Client: The target is an SDR family NAD(P)-dependent oxidoreductase from Bacillota: MKNILITGAANGIGYYLARQLLSEGYNVTVLDLKTDNLSSLCEEYDSLFSLTCDVRDLKQMEICVSKSVKKYGSIDCAVHNA

The starting antibody Fv is: VH: EVQLQESGPSLVKPSQTLSLTCSVTGDSISSGAWSWIRKFPGNKLEYMGYINLGGRASYHPSLKSRISITRDTSKNQHYLQLSSVTTEDTATYYCANNRGVYWGEGTLVTVSA VL: DIVLTQSPATLSVTPGDSVSLSCRASQSVDTSLHWYQQKSHESPRLLIKYASTLLSGIPSRFSGSGSGTDFTLSINSVETEDFGMYFCQQRYSSPRTFGGGTKLEIK

Folding the sequences together gives this model.
């Protein structure tokens, strides 16, 4: 199953993209500074993995990407929306 | 108020297909995600899978070869089919919204020869 | 699958006692740990989501704590309506899994 990583998807257009991809059966990893807004979506979709991440911090990015890969396998698509 | 009700046979023979219906009132099933959970004798709960807002189902890996979750939005119902049942599939079956806030009353299904 | 181990299996108390129920995960589930109550002949009822967030309508005597692998459900001053089964559930990793339950019963 494809693993889609999206930065900046806790609100705005990134959020709607994540919701659409989830409805189509993709695994979606969301990285955002604040992920509180994603709790409702996480409750509806078991294939959403949200991680609090400052994408300006390379160490945090490496950790979060590693967690996504461990959970869903290699990232098939990355959308840098942040 | 959202209400869910399971219906289907209470007795199924081994090797047959267990088919259950969940009827939903008070909300459209196209606006939510809907799941099936079962409780075995001895109080063990198992999350079987769900159908998402887009109509795509996701299943527990141990059931993947035998399970189907589908929906009919015009009837406001979603369905569970579990093929090739054995006595180990004897359980109380619940439908619920995927958030786990609304549950049906549950229906006991016994698999026996 | 992530295994959730609940202890004790049975907890016998007198109304008015305060109690704590334990749930331990076989690997970290961050805060994606939820608590259900199930009374005899009833469907499960979600009490707490994300380890500590009390659902609307649940009495304030219920509270949850923990993160990672060790989680606690606390009931301050148990009331007669609280007796029944309590289950933890993780939603961190597919498949979602439940603990084996703790039965809260009258002493």
């Amino acid at each position: 199953m494809k693993n889609i990583l999206i930065t900046g998807a806790a609100n705005g257009i990134g959020y709607y993209l994540a919701r659409q991809l989830l409805s189509e059966g993709y695994n979606v990893t969301v990285l955002d500074l604040k992920t509180d807004n994603l709790s409702s979506l996480c409750e509806e979709y078991d294939s959403l993995f949200s991680l609090t991440c400052d994408v300006r911090d390379l160490k945090q990015m490496e950790i979060c990407v590693s967690k996504s890969v461990k959970k869903y396998g290699s990232i098939d698509c990355a959308v840098h929306n942040a | 108020e959202v209400q869910l009700q399971e219906s289907g046979p209470s007795l199924v023979k081994p090797s047959q297909t267990l088919s259950l219906t969940c009827s939903v009132t008070g909300d459209s099933i196209s606006s939510g995600a809907w799941s099936w959970i079962r409780k075995f004798p001895g109080n063990k709960l198992e999350y079987m899978g769900y159908i998402n807002l887009g109509g795509r189902a996701s299943y527990h890996p141990s059931l993947k070869s035998r399970i189907s979750i589908t929906r009919d939005t015009s009837k406001n119902q979603h369905y569970l089919q579990l093929s090739s049942v054995t006595t180990e599939d004897t359980a109380t079956y619940y439908c619920a919204n995927n958030r786990g806030v609304y549950w049906g009353e549950g229906t006991l299904v016994t698999v026996s020869a | 699958d992530i295994v959730l181990t609940q202890s004790p299996a049975t907890l016998s108390v007198t109304p008015g006692d305060s109690v704590s129920l334990s749930c331990r995960a076989s690997q970290s589930v961050d805060t994606s740990l939820h608590w259900y109550q199930q009374k005899s002949h009833e469907s499960p009822r979600l009490l707490i989501k994300y380890a500590s967030t009390l659902l609307s309508g649940i009495p304030s005597r219920f509270s949850g704590s923990g993160s990672g692998t060790d989680f606690t459900l606390s009931i301050n001053s148990v009331e007669t309506e609280d007796f029944g089964m309590y289950f933890c559930q993780q939603r961190y990793s597919s498949p979602r899994t439940f603990g084996g339950g703790t039965k809260l019963e009258i002493k």

Consultant: All structures and outcomes here are model predictions, not experimental findings.

Client: The first round is H:G32R, in CDR-H1, where glycine only grazes the target's Glu44. What happens?

Consultant: It is expected to help and joins the parent sequence. Arginine also just grazes Glu44, so contacts don't explain the gain. Numbering runs sequentially along each chain; H: and L: mark the heavy and light chains, and unprefixed residues are the target's.

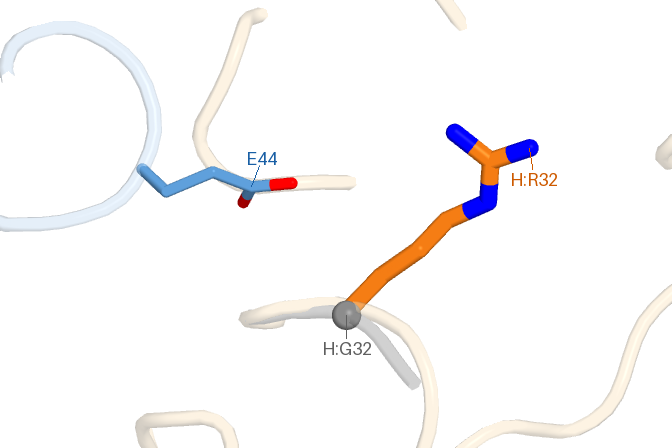
H:G32R beside Glu44, with the old side chain gray, the new one orange and target residues blue. Throughout, dashed lines are the polar contacts of just the one model drawn; the description keeps to bonds found in a majority of the models.

Client: In CDR-L3, L:Tyr92 rests against Phe49, and its backbone hydrogen-bonds to Lys71. What about L:Y92A?

Consultant: Predicted affinity is much lower. The backbone bond survives, but the Phe49 contact goes, as do L:Tyr50's contacts with Ser39 and L:Arg96's packing against Asp46. The ring probably helps seat the light chain.

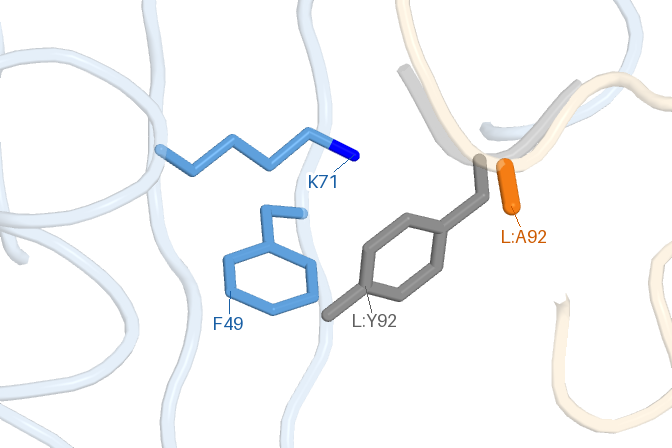
L:Y92A with Phe49 and Lys71.

Client: And H:N98F with H:R99K, in CDR-H3? H:Asn98 hydrogen-bonds to Asp46 and the Glu44 backbone, while H:Arg99 touches Ser40 and Glu43 and salt-bridges Glu44.

Consultant: Together they are predicted to destabilize the complex greatly, and no reliable pose emerges. Phenylalanine cannot make asparagine's side-chain hydrogen bonds, a plausible cause, though this round doesn't separate the substitutions.

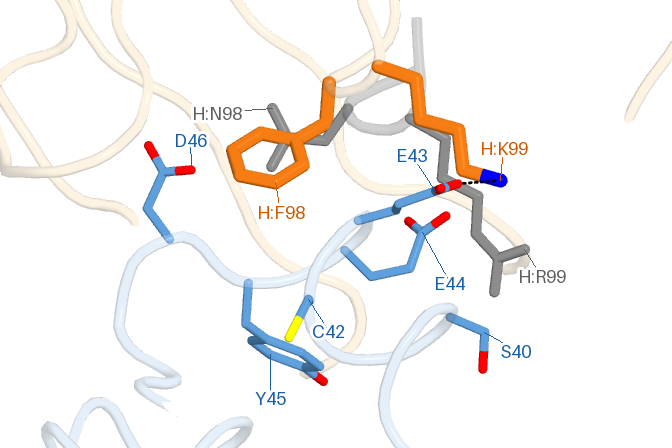
H:N98F and H:R99K near Ser40, Glu43, Glu44 and Asp46.

Client: What if L:Y92S replaces the ring beside Phe49?

Consultant: That is expected to hurt badly. The binder's placement is uncertain, but a small hydroxyl side chain presumably cannot replace an aromatic surface.

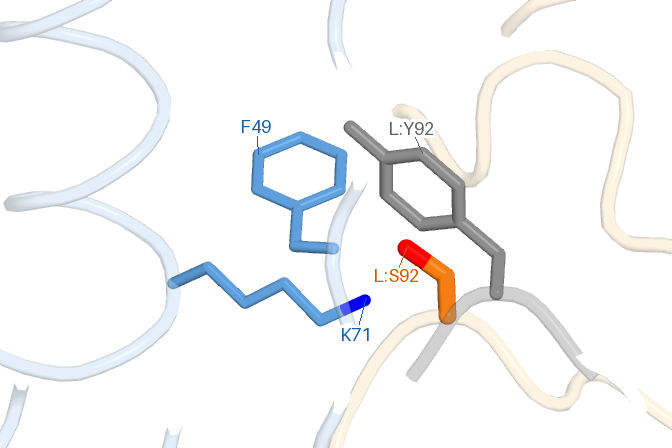
L:Y92S with Phe49 and Lys71.

Client: Framework residue L:Lys49 forms a salt bridge with Glu43. How does L:K49R fare?

Consultant: It is predicted to diminish binding sharply. Arginine makes the same bridge, so the contacts leave this unexplained. Conserving charge doesn't guarantee a safe substitution.

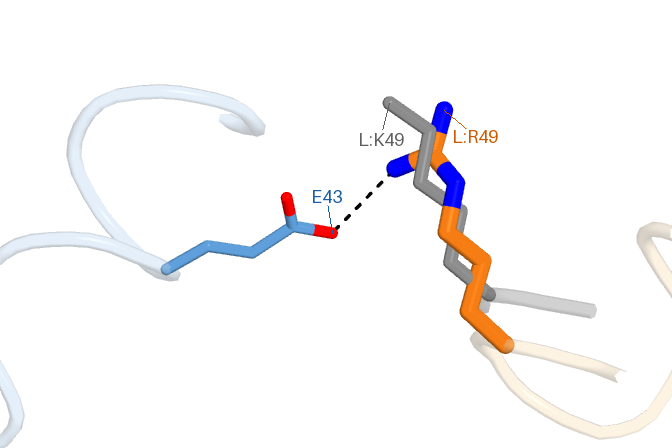
L:K49R beside Glu43.

Client: How about L:Y92D, at the tyrosine touching Phe49 and Lys71?

Consultant: Predicted affinity is far lower. Aspartate keeps the backbone bond and adds a salt bridge to Lys71, but loses Phe49. As with alanine and serine, the missing ring seems decisive.

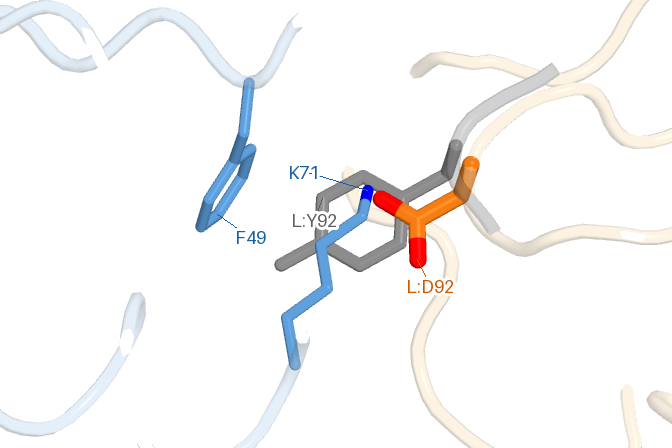
L:Y92D with Phe49 and Lys71.

Client: Next come H:R32N and H:N52F. H:Arg32 skims Glu44; H:Asn52, in CDR-H2, hydrogen-bonds to the Leu22 and Ser23 backbones and lies against Ser23 and Tyr45.

Consultant: The pair is predicted to be harmful. H:Asn32 still skims Glu44, and H:Phe52 touches Ser23, Gly25 and Tyr45 without either hydrogen bond. H:Arg99 gains a bond to Ser40, while the light chain loses bonds to the Ser39 and Glu43 backbones. Lost hydrogen bonding may be the cost, but neither substitution can be blamed alone.

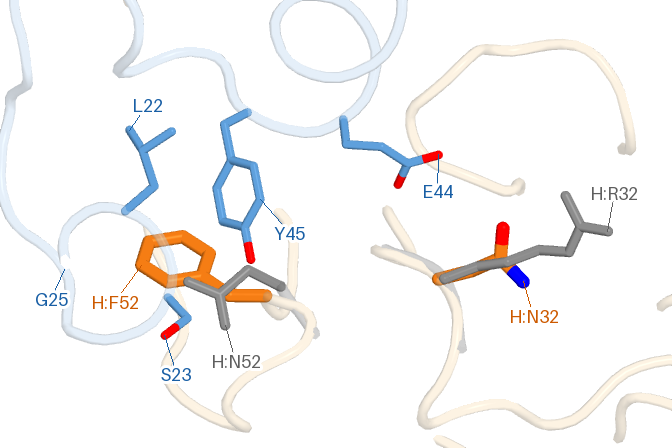
H:R32N and H:N52F near Leu22, Ser23, Glu44 and Tyr45.

Client: And H:N52T alone, at that asparagine bonded to Leu22 and Ser23?

Consultant: It is predicted to boost binding and is carried forward with H:G32R. Threonine gives up the Leu22 bond but keeps the Ser23 bond and the packing. H:Arg56 trades its backbone bond with Glu24 for a salt bridge, H:Arg99 bonds to Ser40, and L:Lys49 settles against Glu43. A compact polar residue may let these other contacts form.

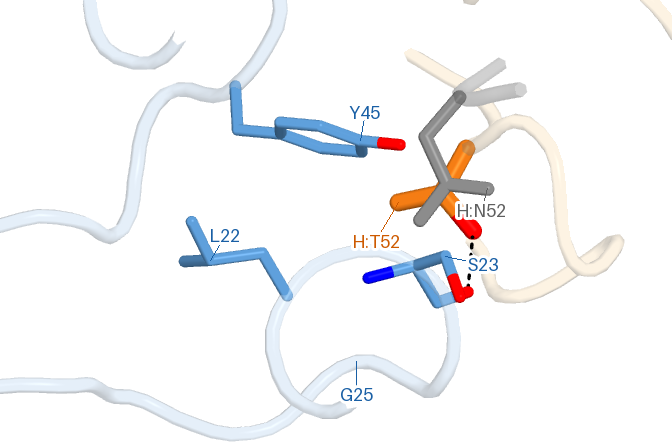
H:N52T with Leu22, Ser23, Gly25 and Tyr45.

Client: In CDR-H2, H:Arg56 now lies along Glu24 and Gly25, with that salt bridge. What does H:R56K do?

Consultant: It is predicted to be harmless but no gain, so the parent sequence keeps arginine. Lysine touches both residues without the bridge, suggesting that the bridge adds little.

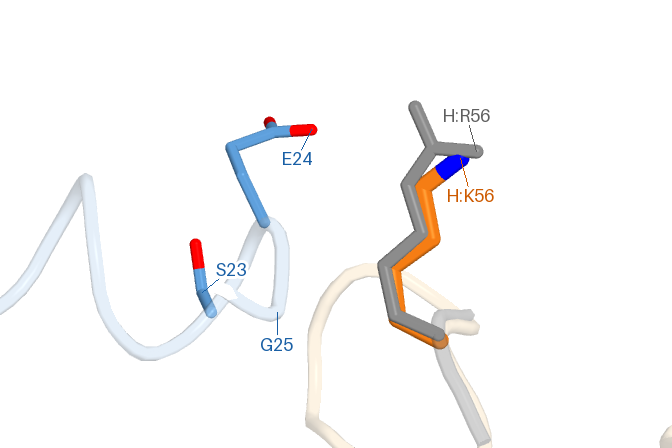
H:R56K with Ser23, Glu24 and Gly25.

Client: What about H:N98T with H:R99Q? The asparagine bonds to Glu44 and Asp46; the arginine now bonds to Ser40 and bridges both Glu43 and Glu44.

Consultant: They are expected to hurt severely. No dependable pose is available, but removing a positive charge and shortening a hydrogen-bond partner probably suits this acidic patch poorly. Their separate effects are unknown.

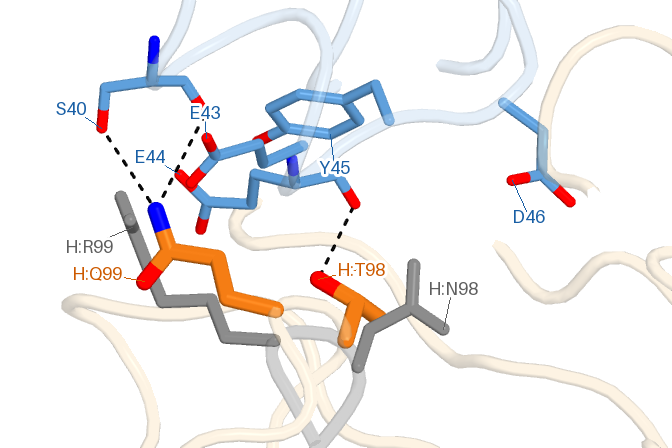
H:N98T and H:R99Q near Ser40, Glu43, Glu44 and Asp46.

Client: H:R56Q takes away the charge facing Glu24. Does that matter?

Consultant: Predicted affinity is essentially unchanged, and arginine stays. Glutamine still lies against Glu24 and Gly25, so the charge appears dispensable.

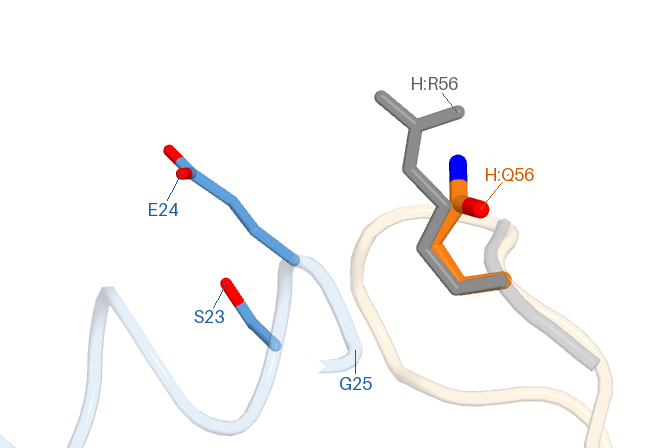
H:R56Q with Ser23, Glu24 and Gly25.

Client: Now H:Y50D with L:R96K. In CDR-H2, H:Tyr50 contacts Tyr45 and Asp46, bonding to the latter's backbone. In CDR-L3, L:Arg96 salt-bridges Asp46 and bonds to the Glu43 backbone.

Consultant: This combination is predicted to destabilize the complex strongly, leaving its geometry unresolved. Aspartate might repel Asp46, and lysine might not span both of arginine's partners; either could be responsible.

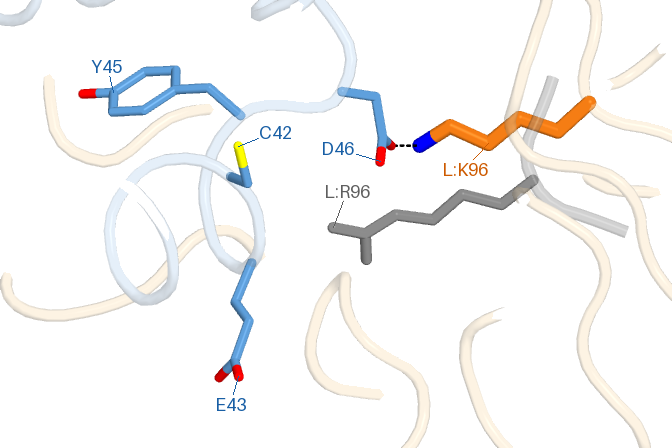
L:R96K with Cys42, Glu43, Tyr45 and Asp46.

Client: H:Gly54, in CDR-H2, shares a backbone-to-backbone hydrogen bond with Ser23. What follows from H:G54T?

Consultant: Much lower predicted affinity. Threonine touches Ser23 without that bond, and packing is lost between H:Tyr47 and Asp46, H:Leu53 and Glu44, and H:Arg56 and Gly25. The loop probably needs glycine's small size or flexibility to approach closely.

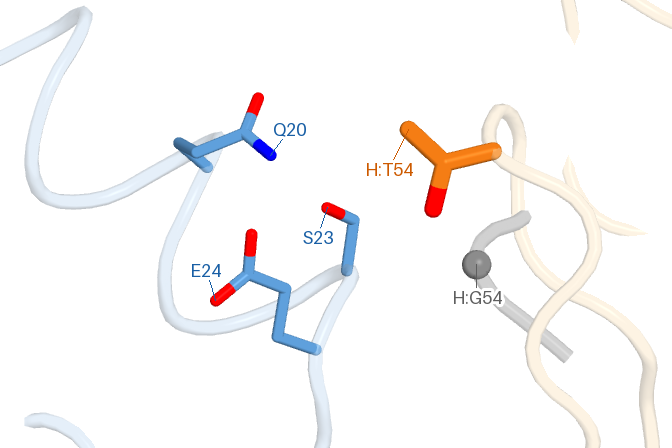
H:G54T with Gln20, Ser23 and Glu24.

Client: What about H:N98R, replacing the amide bonded to Glu44 and Asp46?

Consultant: It is predicted to be very harmful, and the new contacts cannot be assigned. Despite the acidic surroundings, arginine may be too long for this site.

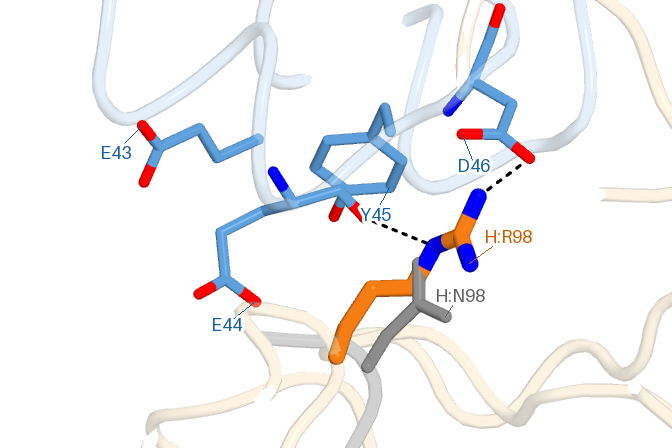
H:N98R with Glu43, Glu44, Tyr45 and Asp46.

Client: In CDR-H1, H:Ala33 sits against Glu44 and bonds to it through its own backbone. And H:A33Y?

Consultant: Tyrosine is expected to hurt considerably. There is no trustworthy pose, but a bulky ring likely crowds this close contact.

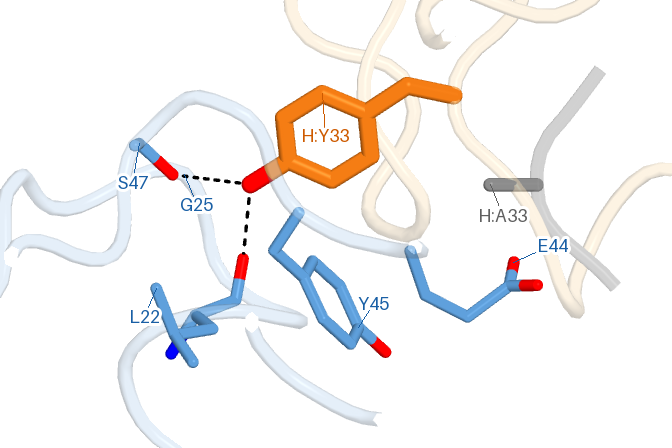
H:A33Y near Glu44, Tyr45 and Ser47.

Client: Suppose H:R32K accompanies H:N98R, changing both the faint Glu44 contact and the amide bonded to Glu44 and Asp46?

Consultant: The pair is predicted to diminish binding greatly, with no settled placement. H:N98R behaves this way alone, so it is probably sufficient explanation.

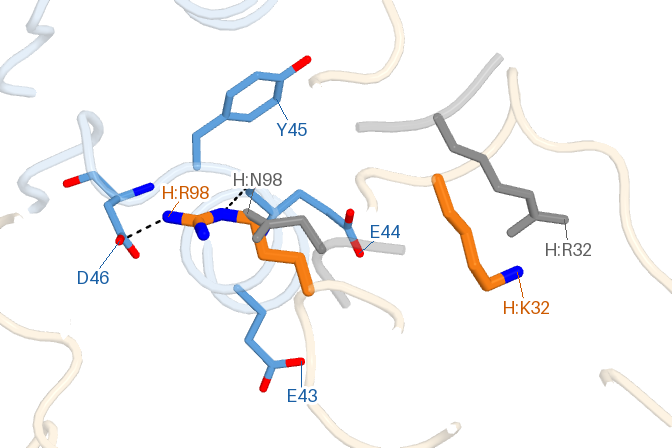
H:R32K and H:N98R near Glu44 and Asp46.

Client: How does H:R99L fare, where arginine engages Ser40, Glu43 and Glu44?

Consultant: Predicted affinity falls steeply. Leucine merely touches Glu43, with no hydrogen bonds or salt bridges. H:Thr52's packing against Ser23, L:Lys49's against Glu43 and H:Arg56's bridge also disappear. The glutamates seem to need a positive partner here.

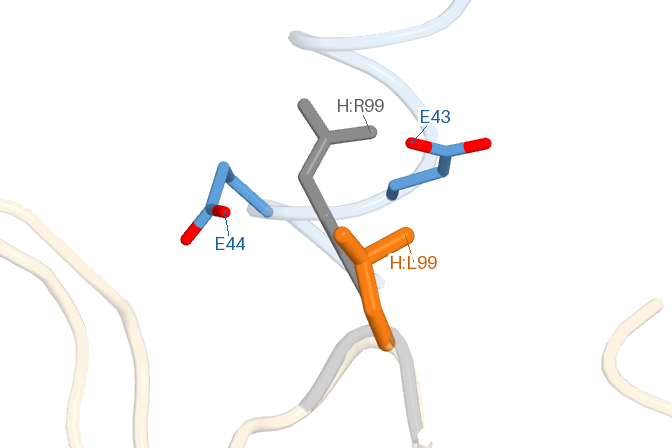
H:R99L with Glu43 and Glu44, the old binder overlaid on the new pose.

Client: And H:R99K at that same arginine, with L:Y50H? In CDR-L2, L:Tyr50 touches Ser39 and Glu43 and bonds to the Ser39 backbone.

Consultant: They are predicted to stabilize the complex, and both are kept. H:Lys99 retains a Ser40 bond, contact with both glutamates and the Glu44 bridge, but not the Glu43 bridge. L:His50 leaves Ser39 and hydrogen-bonds to Glu43. They may share the glutamates more comfortably, though neither earns credit alone. Lysine's acceptance here also points toward H:N98F as the problem in their earlier pairing.

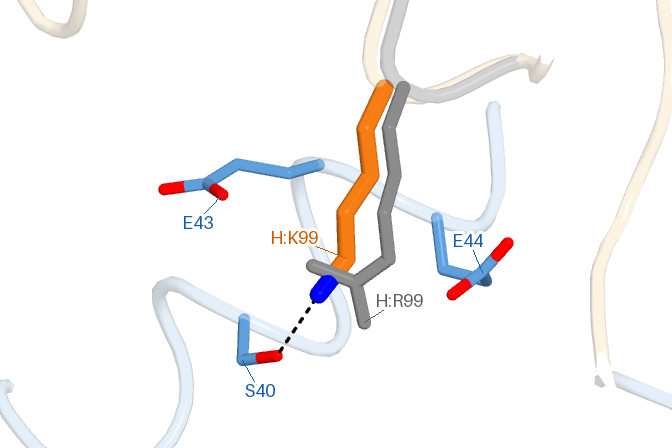
H:R99K with Ser40, Glu43 and Glu44.

Client: Which design is best overall?

Consultant: The one carrying H:G32R, H:N52T, H:R99K and L:Y50H, whose predicted affinity is far higher than at the start: VH: EVQLQESGPSLVKPSQTLSLTCSVTGDSISSRAWSWIRKFPGNKLEYMGYITLGGRASYHPSLKSRISITRDTSKNQHYLQLSSVTTEDTATYYCANNKGVYWGEGTLVTVSA VL: DIVLTQSPATLSVTPGDSVSLSCRASQSVDTSLHWYQQKSHESPRLLIKHASTLLSGIPSRFSGSGSGTDFTLSINSVETEDFGMYFCQQRYSSPRTFGGGTKLEIK

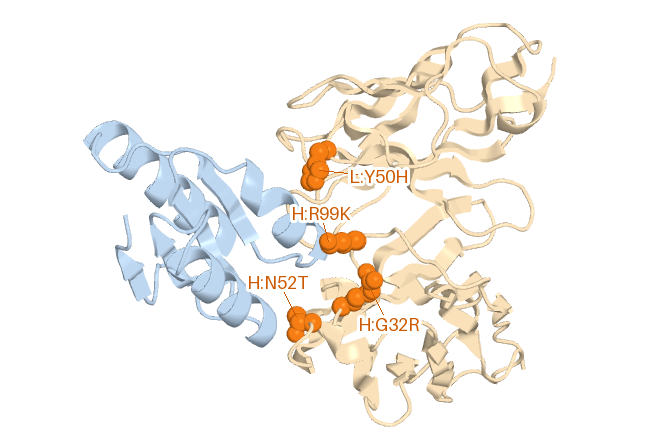
The final complex, with the target pale blue, the binder pale orange and side chains differing from the start as orange spheres.

Client: What does this target want from a binder?

Consultant: The predictions favor closely fitted polar partners for the stretch from Glu43 to Asp46. L:Lys49 and L:His50 meet Glu43, H:Lys99 bridges Glu44, and H:Asn98 links the Glu44 backbone to Asp46, which L:Arg96, H:Tyr47 and H:Tyr50 also surround. On the flanks, they favor compact H:Thr52 and H:Gly54 bonding to the Ser23 backbone, and aromatic L:Tyr92 against Phe49. H:Arg32 is preferred to glycine for unclear reasons, while H:Arg56 can give way to lysine or glutamine.

They argue against adding bulk at H:Ala33, H:Gly54 or H:Asn98, removing the charge at H:Lys99, shrinking L:Tyr92, or swapping L:Lys49 for arginine. Positive charge appears useful on this acidic surface only where the side chain also fits.